# Minibinder design against Kutzneria LigA

A tryptophan on a loop marks the binding site on LigA from Kutzneria. Beside it lie an aspartate, a strand surface mixing nonpolar and polar side chains, and the N-terminal loop of the chain.

Target sequence (possibly a single domain): MPTIPAPRSACDPLRGAADTFIVSLHTVVHAPRQTARTRAVLRACRDHVSRFLPGLPSDARVINTRNCRDGGGGVLLLDHPLGVGDTCIVEYEVNLAPADHWEQVLTAPAWDLVIQVRFHAAAVPVRCWGYRGDRGGRVVEEAVGLTGGRSAHTVTLDARPGVHGIRWEWR

Starting minibinder, 78 residues: MEEKFKKAYELSLKIFGDEVKAKLFVAFLKRAENYSADSIKDAFKTFIKLKGFDDEDKLLIKSPGYSSFIYDLRKVLQ

Here is the predicted structure of the unmutated complex.
């Protein structure tokens, strides 16, 4: 029996359409070197779920995993197949080329989407922006502040499919 | 956000010391349907286990502020 509470309005909104429901996707990016470590809490929407498509950037190289392995082609293979209603926790870390942003592509809704960027003390940006794009191609941006002097974050609850990110300006 | 969840956020911020963790825990509570003392304790333990925060977070249940946090949180959420 899963211990995760169900959404108020209904079961998983993608029940029967997608392999997994994303309970939580929490990424910590270390800039400027640029690595990203993600912890994903997944709930299976059907039996025999063995893979997860995390929406990684095309230049990402997987360097570490836990409870999953790199299947190539932007696919993570779960260590243990899931039956409907099962929950699993996977972790993965990627190296990236240096950039002025981190972007998460969601192909399914997520209850919790967290993007955190931690900046090296010698390389703190002047401005940070959280952004999202829907299927219509519109990008909406909002300024985000630095907390603790060197960290920016977004917390998006009940995140819709699409593009979500943080970008920053070094100047 | 309803007033009770604003107060729950403030309590969560004190125990976690982290805005992200506090926001996520309050969201987790909003999705729960039962706020008895036992259910709040279970929710907190489940949240820590499931979200995979630091080992420091796992020790919060042994901290001197934990019992009062659970009591205050239940009182706020009733």
């Amino acid at each position: 029996m899963p211990t995760i509470p169900a959404p108020r309005s209904a079961c998983d909104p993608l029940r029967g359409a997608a392999d997994t429901f994303i309970v939580s996707l929490h990424t910590v990016v270390h800039a400027p070197r640029q690595t990203a470590r993600t912890r994903a809490v997944l709930r299976a929407c059907r039996d025999h779920v063995s893979r997860f498509l995390p929406g990684l950037p095309s230049d990402a190289r997987v360097i570490n995993t836990r409870n999953c392995r790199d299947g190539g082609g932007g696919v993570l293979l779960l260590d243990h197949p899931l039956g409907v209603g099962d929950t699993c926790i996977v972790e993965y870390e990627v190296n990236l080329a240096p950039a002025d942003h981190w972007e998460q592509v969601l192909t399914a809704p997520a209850w919790d989407l967290v993007i955190q960027v931690r900046f090296h003390a010698a390389a703190v940006p002047v401005r940070c922006w959280g952004y999202r794009g829907d299927r219509g191609g519109r990008v909406v941006e909002e300024a985000v502040g630095l907390t603790g002097g060197r960290s920016a974050h977004t917390v998006t609850l009940d995140a819709r499919p699409g593009v979500h990110g943080i970008r920053w300006e070094w100047r | 956000m309803e007033e009770k969840f604003k107060k729950a956020y403030e309590l969560s911020l004190k125990i976690f010391g982290d805005e992200v963790k506090a926001k996520l825990f309050v969201a987790f509570l909003k999705r729960a349907e039962n706020y008895s003392a036992d259910s709040i304790k279970d929710a907190f333990k489940t949240f820590i286990k499931l979200k995979g925060f630091d080992d420091e977070d796992k020790l919060l249940i042994k901290s001197p502020g934990y019992s009062s946090f659970i009591y205050d949180l239940r009182k706020v959420l009733q």

All structures and outcomes here are computed, with effects on binding predicted from modelled interfaces and nothing measured.

On binder helix 2, Val20, Lys23, Leu24 and Ala27 cover the target's Val114, His153, Val155 and Leu157, while Arg31 rests on target Trp111 and forms salt bridges with Asp112 and Asp158. Helix 3 contributes Leu50 and Lys51. Each step mutates the baseline, meaning the best binder so far.

Step 1. L50I, in helix 3, comes out behind in the prediction. Leucine touches target Ile4, Val41 and Ile89, whereas isoleucine keeps only Val41 and the backbone hydrogen bond to target Arg39. Branching closer to the backbone probably fits this nonpolar patch less well.

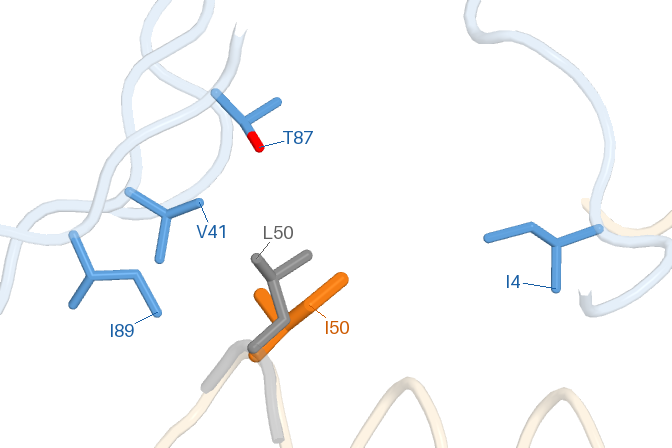
L50I near Ile4, Val41 and Ile89, with the old side chain gray, the new one orange and target residues blue. In every panel, a dashed line is a polar contact in that particular model; the text follows the consensus of the predictions, so the two can differ.

Step 2. E33H, in the loop after helix 2, also falls behind. A marginal contact with target Arg8 gives way to equally faint ones with Thr3 and Pro5. The cost may arise farther off, where binder Leu50 loses its hold on target Arg39 and Ile89.

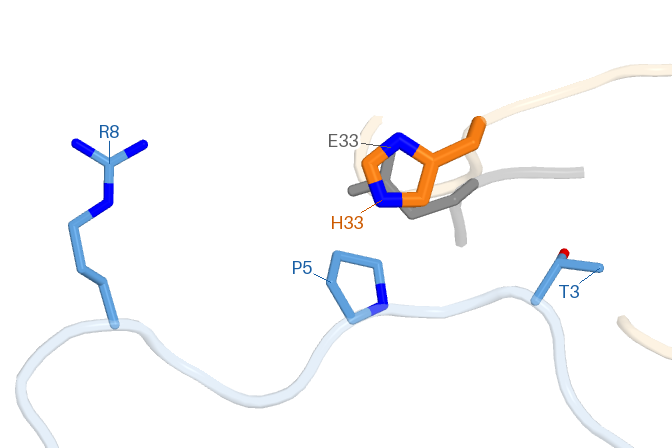
E33H beside target Thr3, Pro5 and Arg8.

Step 3. Together, K23R, L50N and K51Y come out behind the baseline. Arg23 hydrogen-bonds to the backbone of target Val155, where lysine reached His153, and Tyr51 replaces a salt bridge to target Asp112 with a hydrogen bond. The small, polar Asn50 only grazes the patch leucine covered, and binder Phe28 leaves target Pro5. Lost packing at position 50 is a plausible cause, though it is not isolated.

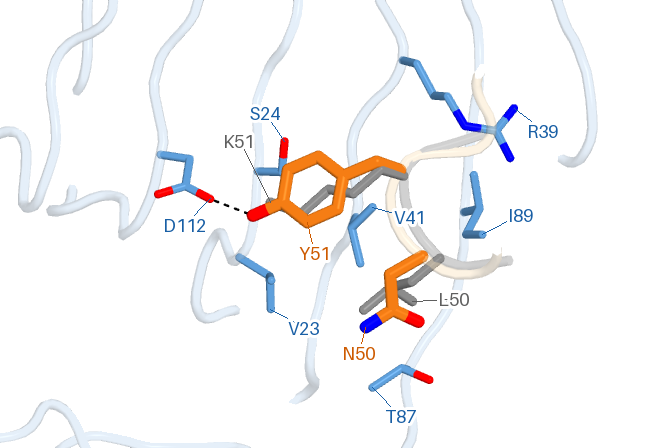
K51Y and L50N among target Ser24, Val41, Ile89 and Asp112.

Step 4. The prediction puts V20E, in helix 2, far behind. Valine nestles against target Val114, Gln116, His153 and Val155, while the glutamate variant cannot be placed reliably. Burying a longer, charged side chain there is probably too costly.

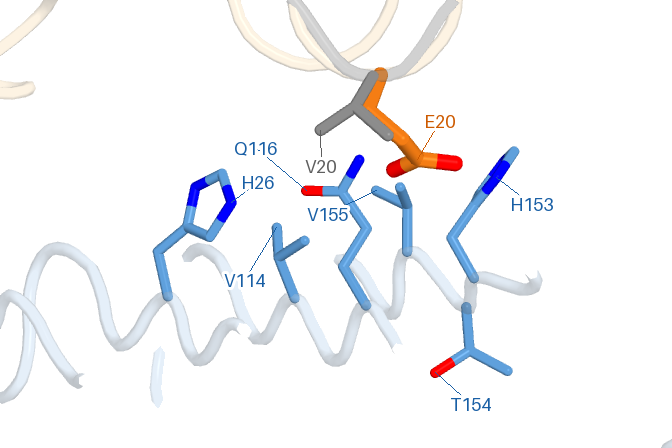
V20E laid onto the earlier pose, near target Val114, Gln116, His153 and Val155.

Step 5. K23R, L50Q and K51E land far behind. Arg23 retains target His153 and Val155, but Gln50 trades leucine's partners for target Val23. Glu51 hydrogen-bonds to target Ser24 and His26 while bringing its negative charge close to Asp112. The binder shifts, losing contacts that include Arg31's hydrogen bond to target Trp111. Repulsion and poorer packing may both contribute.

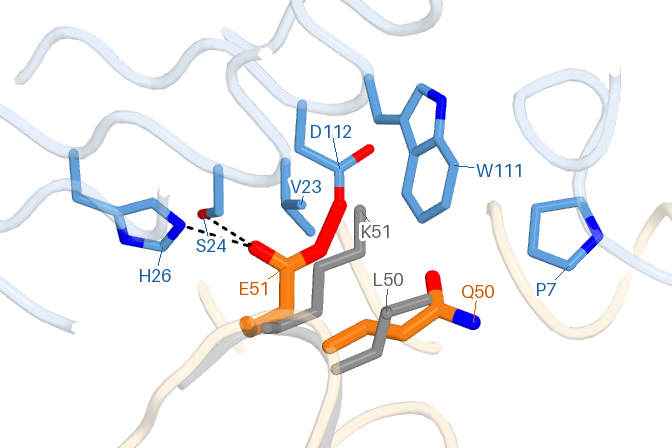
L50Q and K51E near target Val23, Ser24, His26 and Asp112, with the old binder laid onto the new pose.

Step 6. K51Y alone comes out ahead in the prediction and becomes the baseline. Like lysine, tyrosine lies against target Ser24, but it meets Asp112 through a hydrogen bond instead of a salt bridge. Its ring may fill the space better while still offering the aspartate a donor. Binder Phe28 leaves target Pro5 here too, so the setback in step 3 points to K23R, L50N or both.

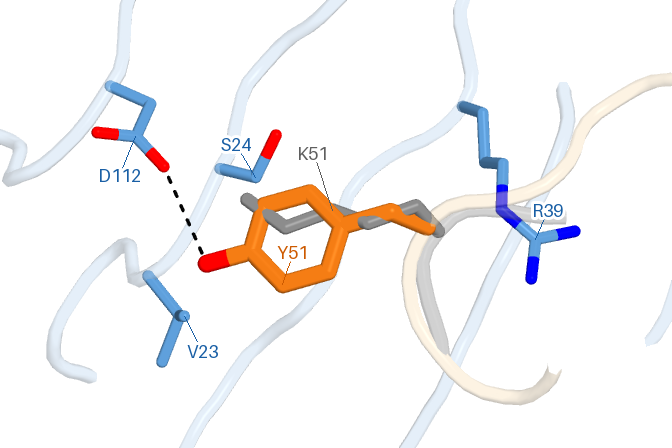
K51Y beside target Ser24, Arg39 and Asp112.

Step 7. With K49E in helix 3, the design drops behind the new baseline. Either residue hydrogen-bonds to target Arg39 through its backbone, so the contacts leave this result unexplained.

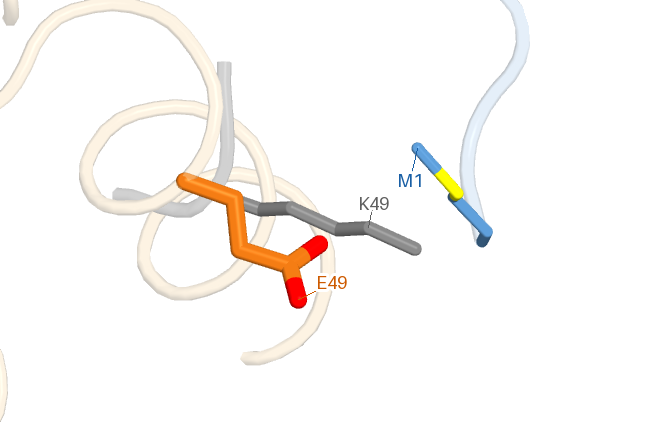
K49E near target Met1.

Step 8. I40L, F53Q and K58Y come out about level and are not kept. In the loop after helix 3, Gln53 settles against target His26 and Arg39, where phenylalanine only brushed Arg39. Positions 40 (helix 3) and 58 (helix 4) make no lasting target contact before or after.

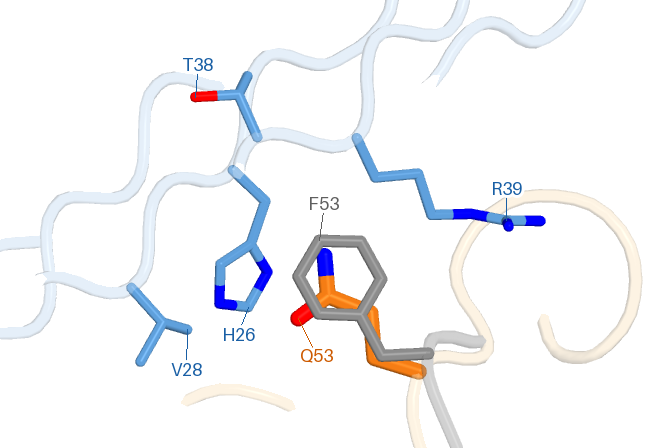
F53Q near target His26 and Arg39.

Step 9. K49P, L50Y and Y51D put the design far behind. Pro49 keeps the backbone bond to target Arg39 but may strain helix 3. The bulkier Tyr50 holds target Val41 and loses Ile4 and Arg39. Asp51 hydrogen-bonds to target Ser24 but sets a like charge beside Asp112, echoing step 5. Their shares of the loss cannot be separated.

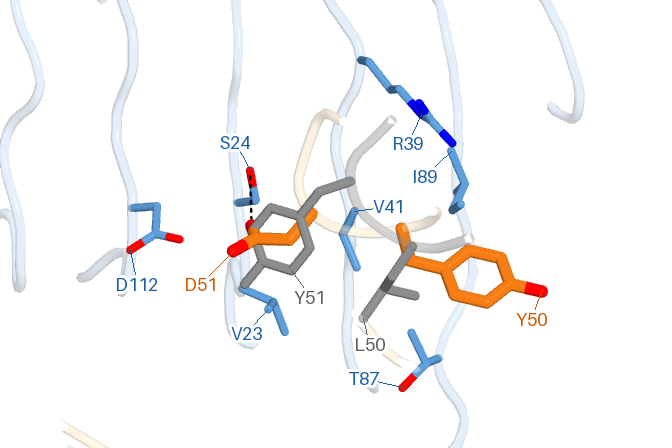
Y51D and L50Y among target Ser24, Arg39, Val41 and Asp112.

Step 10. On its own, F53Q comes out behind. Glutamine touches target Arg39 more fully than phenylalanine does, which hardly accounts for a loss. The His26 contact of step 8 is absent, and the other mutations in that step may have offset a cost.

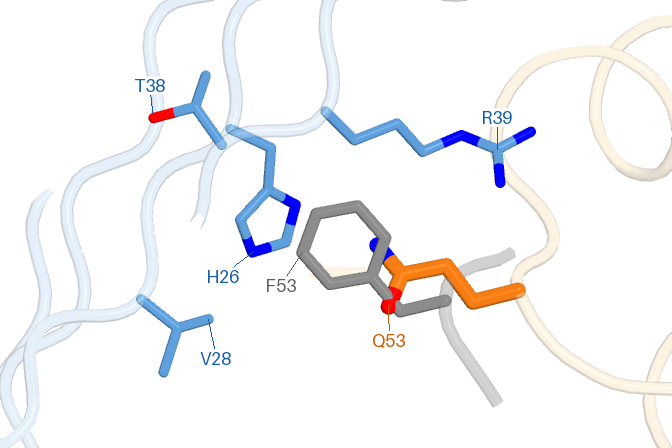
F53Q with target His26, Val28, Thr38 and Arg39.

Step 11. L24Y, D42Q and Y51R finish far behind in the prediction, with no dependable placement on the target. In the baseline, Leu24 sits against target Asp112 and Val114, Tyr51 hydrogen-bonds to that same aspartate, and Asp42 in helix 3 skims target Pro2. Crowding by the larger Tyr24 is one possible cause.

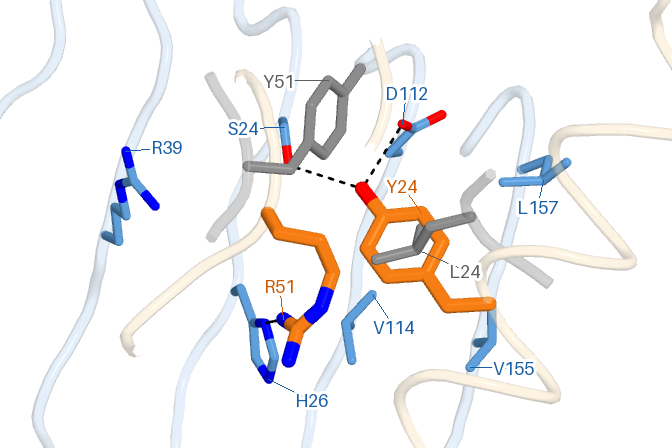
L24Y and Y51R near target Ser24, Asp112 and Val114.

Step 12. K23I, S39G and K49E come out ahead, and all three enter the baseline. Lys23 by now touches only target Val155, whereas isoleucine also reaches Leu157, a good chemical match for this nonpolar pair. Position 39 in helix 3 still has no steady contact, and Glu49 exchanges the bond to target Arg39 for packing against Pro2. Binder Glu19 gains a hydrogen bond to target His153, and Phe28 moves from target Ile4 to Pro5. Since K49E alone falls behind, Ile23 is a likely contributor, but no variant tests it separately.

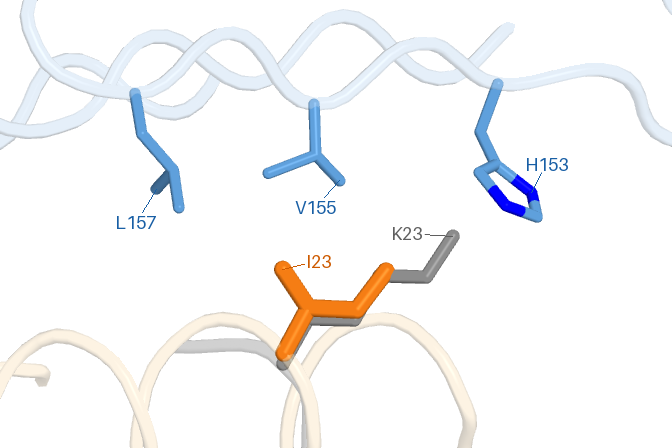
K23I beside target His153, Val155 and Leu157.

Step 13. A32M, at the end of helix 2, leaves the prediction about even and is not carried forward. Alanine only just reaches target Pro5, while methionine lies against both Pro5 and Trp111. That gain may be cancelled as binder Ile23 loses target Leu157 and binder Phe28 loses Pro5.

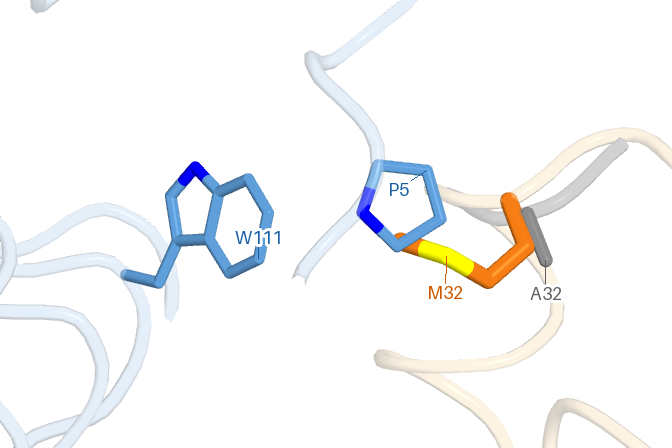
A32M beside target Pro5 and Trp111.

Step 14. I61V, in helix 4, roughly ties with the baseline, which stands. Neither side chain has a steady target contact, so removing a methyl group probably matters little to the interface.

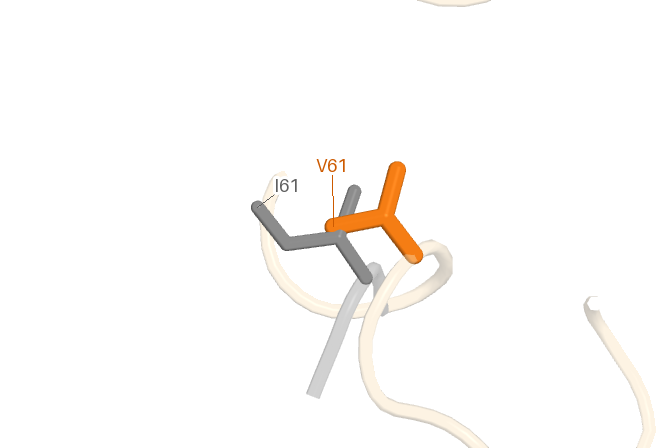
I61V, with no target residue close enough to draw.

Step 15. E33D comes out about level, leaving the baseline unchanged. In this baseline Glu33 forms a salt bridge with target Arg8, which the shorter aspartate gives up, and binder Leu50 also slips off target Val41. Neither contact appears decisive here.

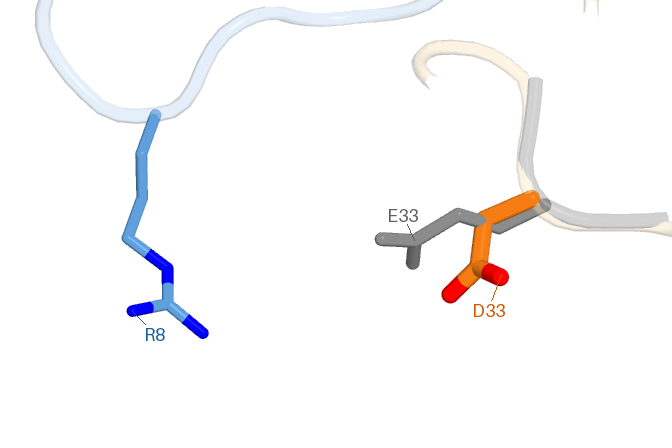
E33D near target Arg8.

The best design is the one from step 12, carrying K23I, S39G, K49E and K51Y. It comes out far ahead of the start in the prediction, with a confidently modelled interface.

Final sequence: MEEKFKKAYELSLKIFGDEVKAILFVAFLKRAENYSADGIKDAFKTFIELYGFDDEDKLLIKSPGYSSFIYDLRKVLQ

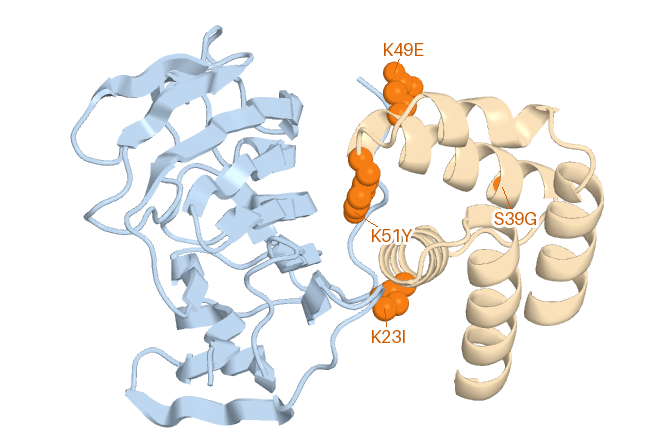
The final complex, with the target pale blue, the binder pale orange and side chains that differ from the start as orange spheres.

Against this target, the predictions favor an aliphatic face on binder helix 2, with Val20, Ile23, Leu24 and Ala27 covering target Val114, Val155 and Leu157. At its edges, binder Glu19 meets target His153, and binder Arg31 engages target Trp111, Asp112 and Asp158, although neither position is tested by mutation. On helix 3, they favor leucine at 50 against target Ile4 and Val41, and tyrosine at 51 as a hydrogen-bond donor to target Asp112, the only improvement traced to a single mutation.

The predictions disfavor glutamate at binder position 20 and even the modest change to isoleucine at 50. Evidence from combined mutations, which is less certain, also argues against acidic residues at 51, polar or aromatic replacements at 50, and a larger side chain at 24.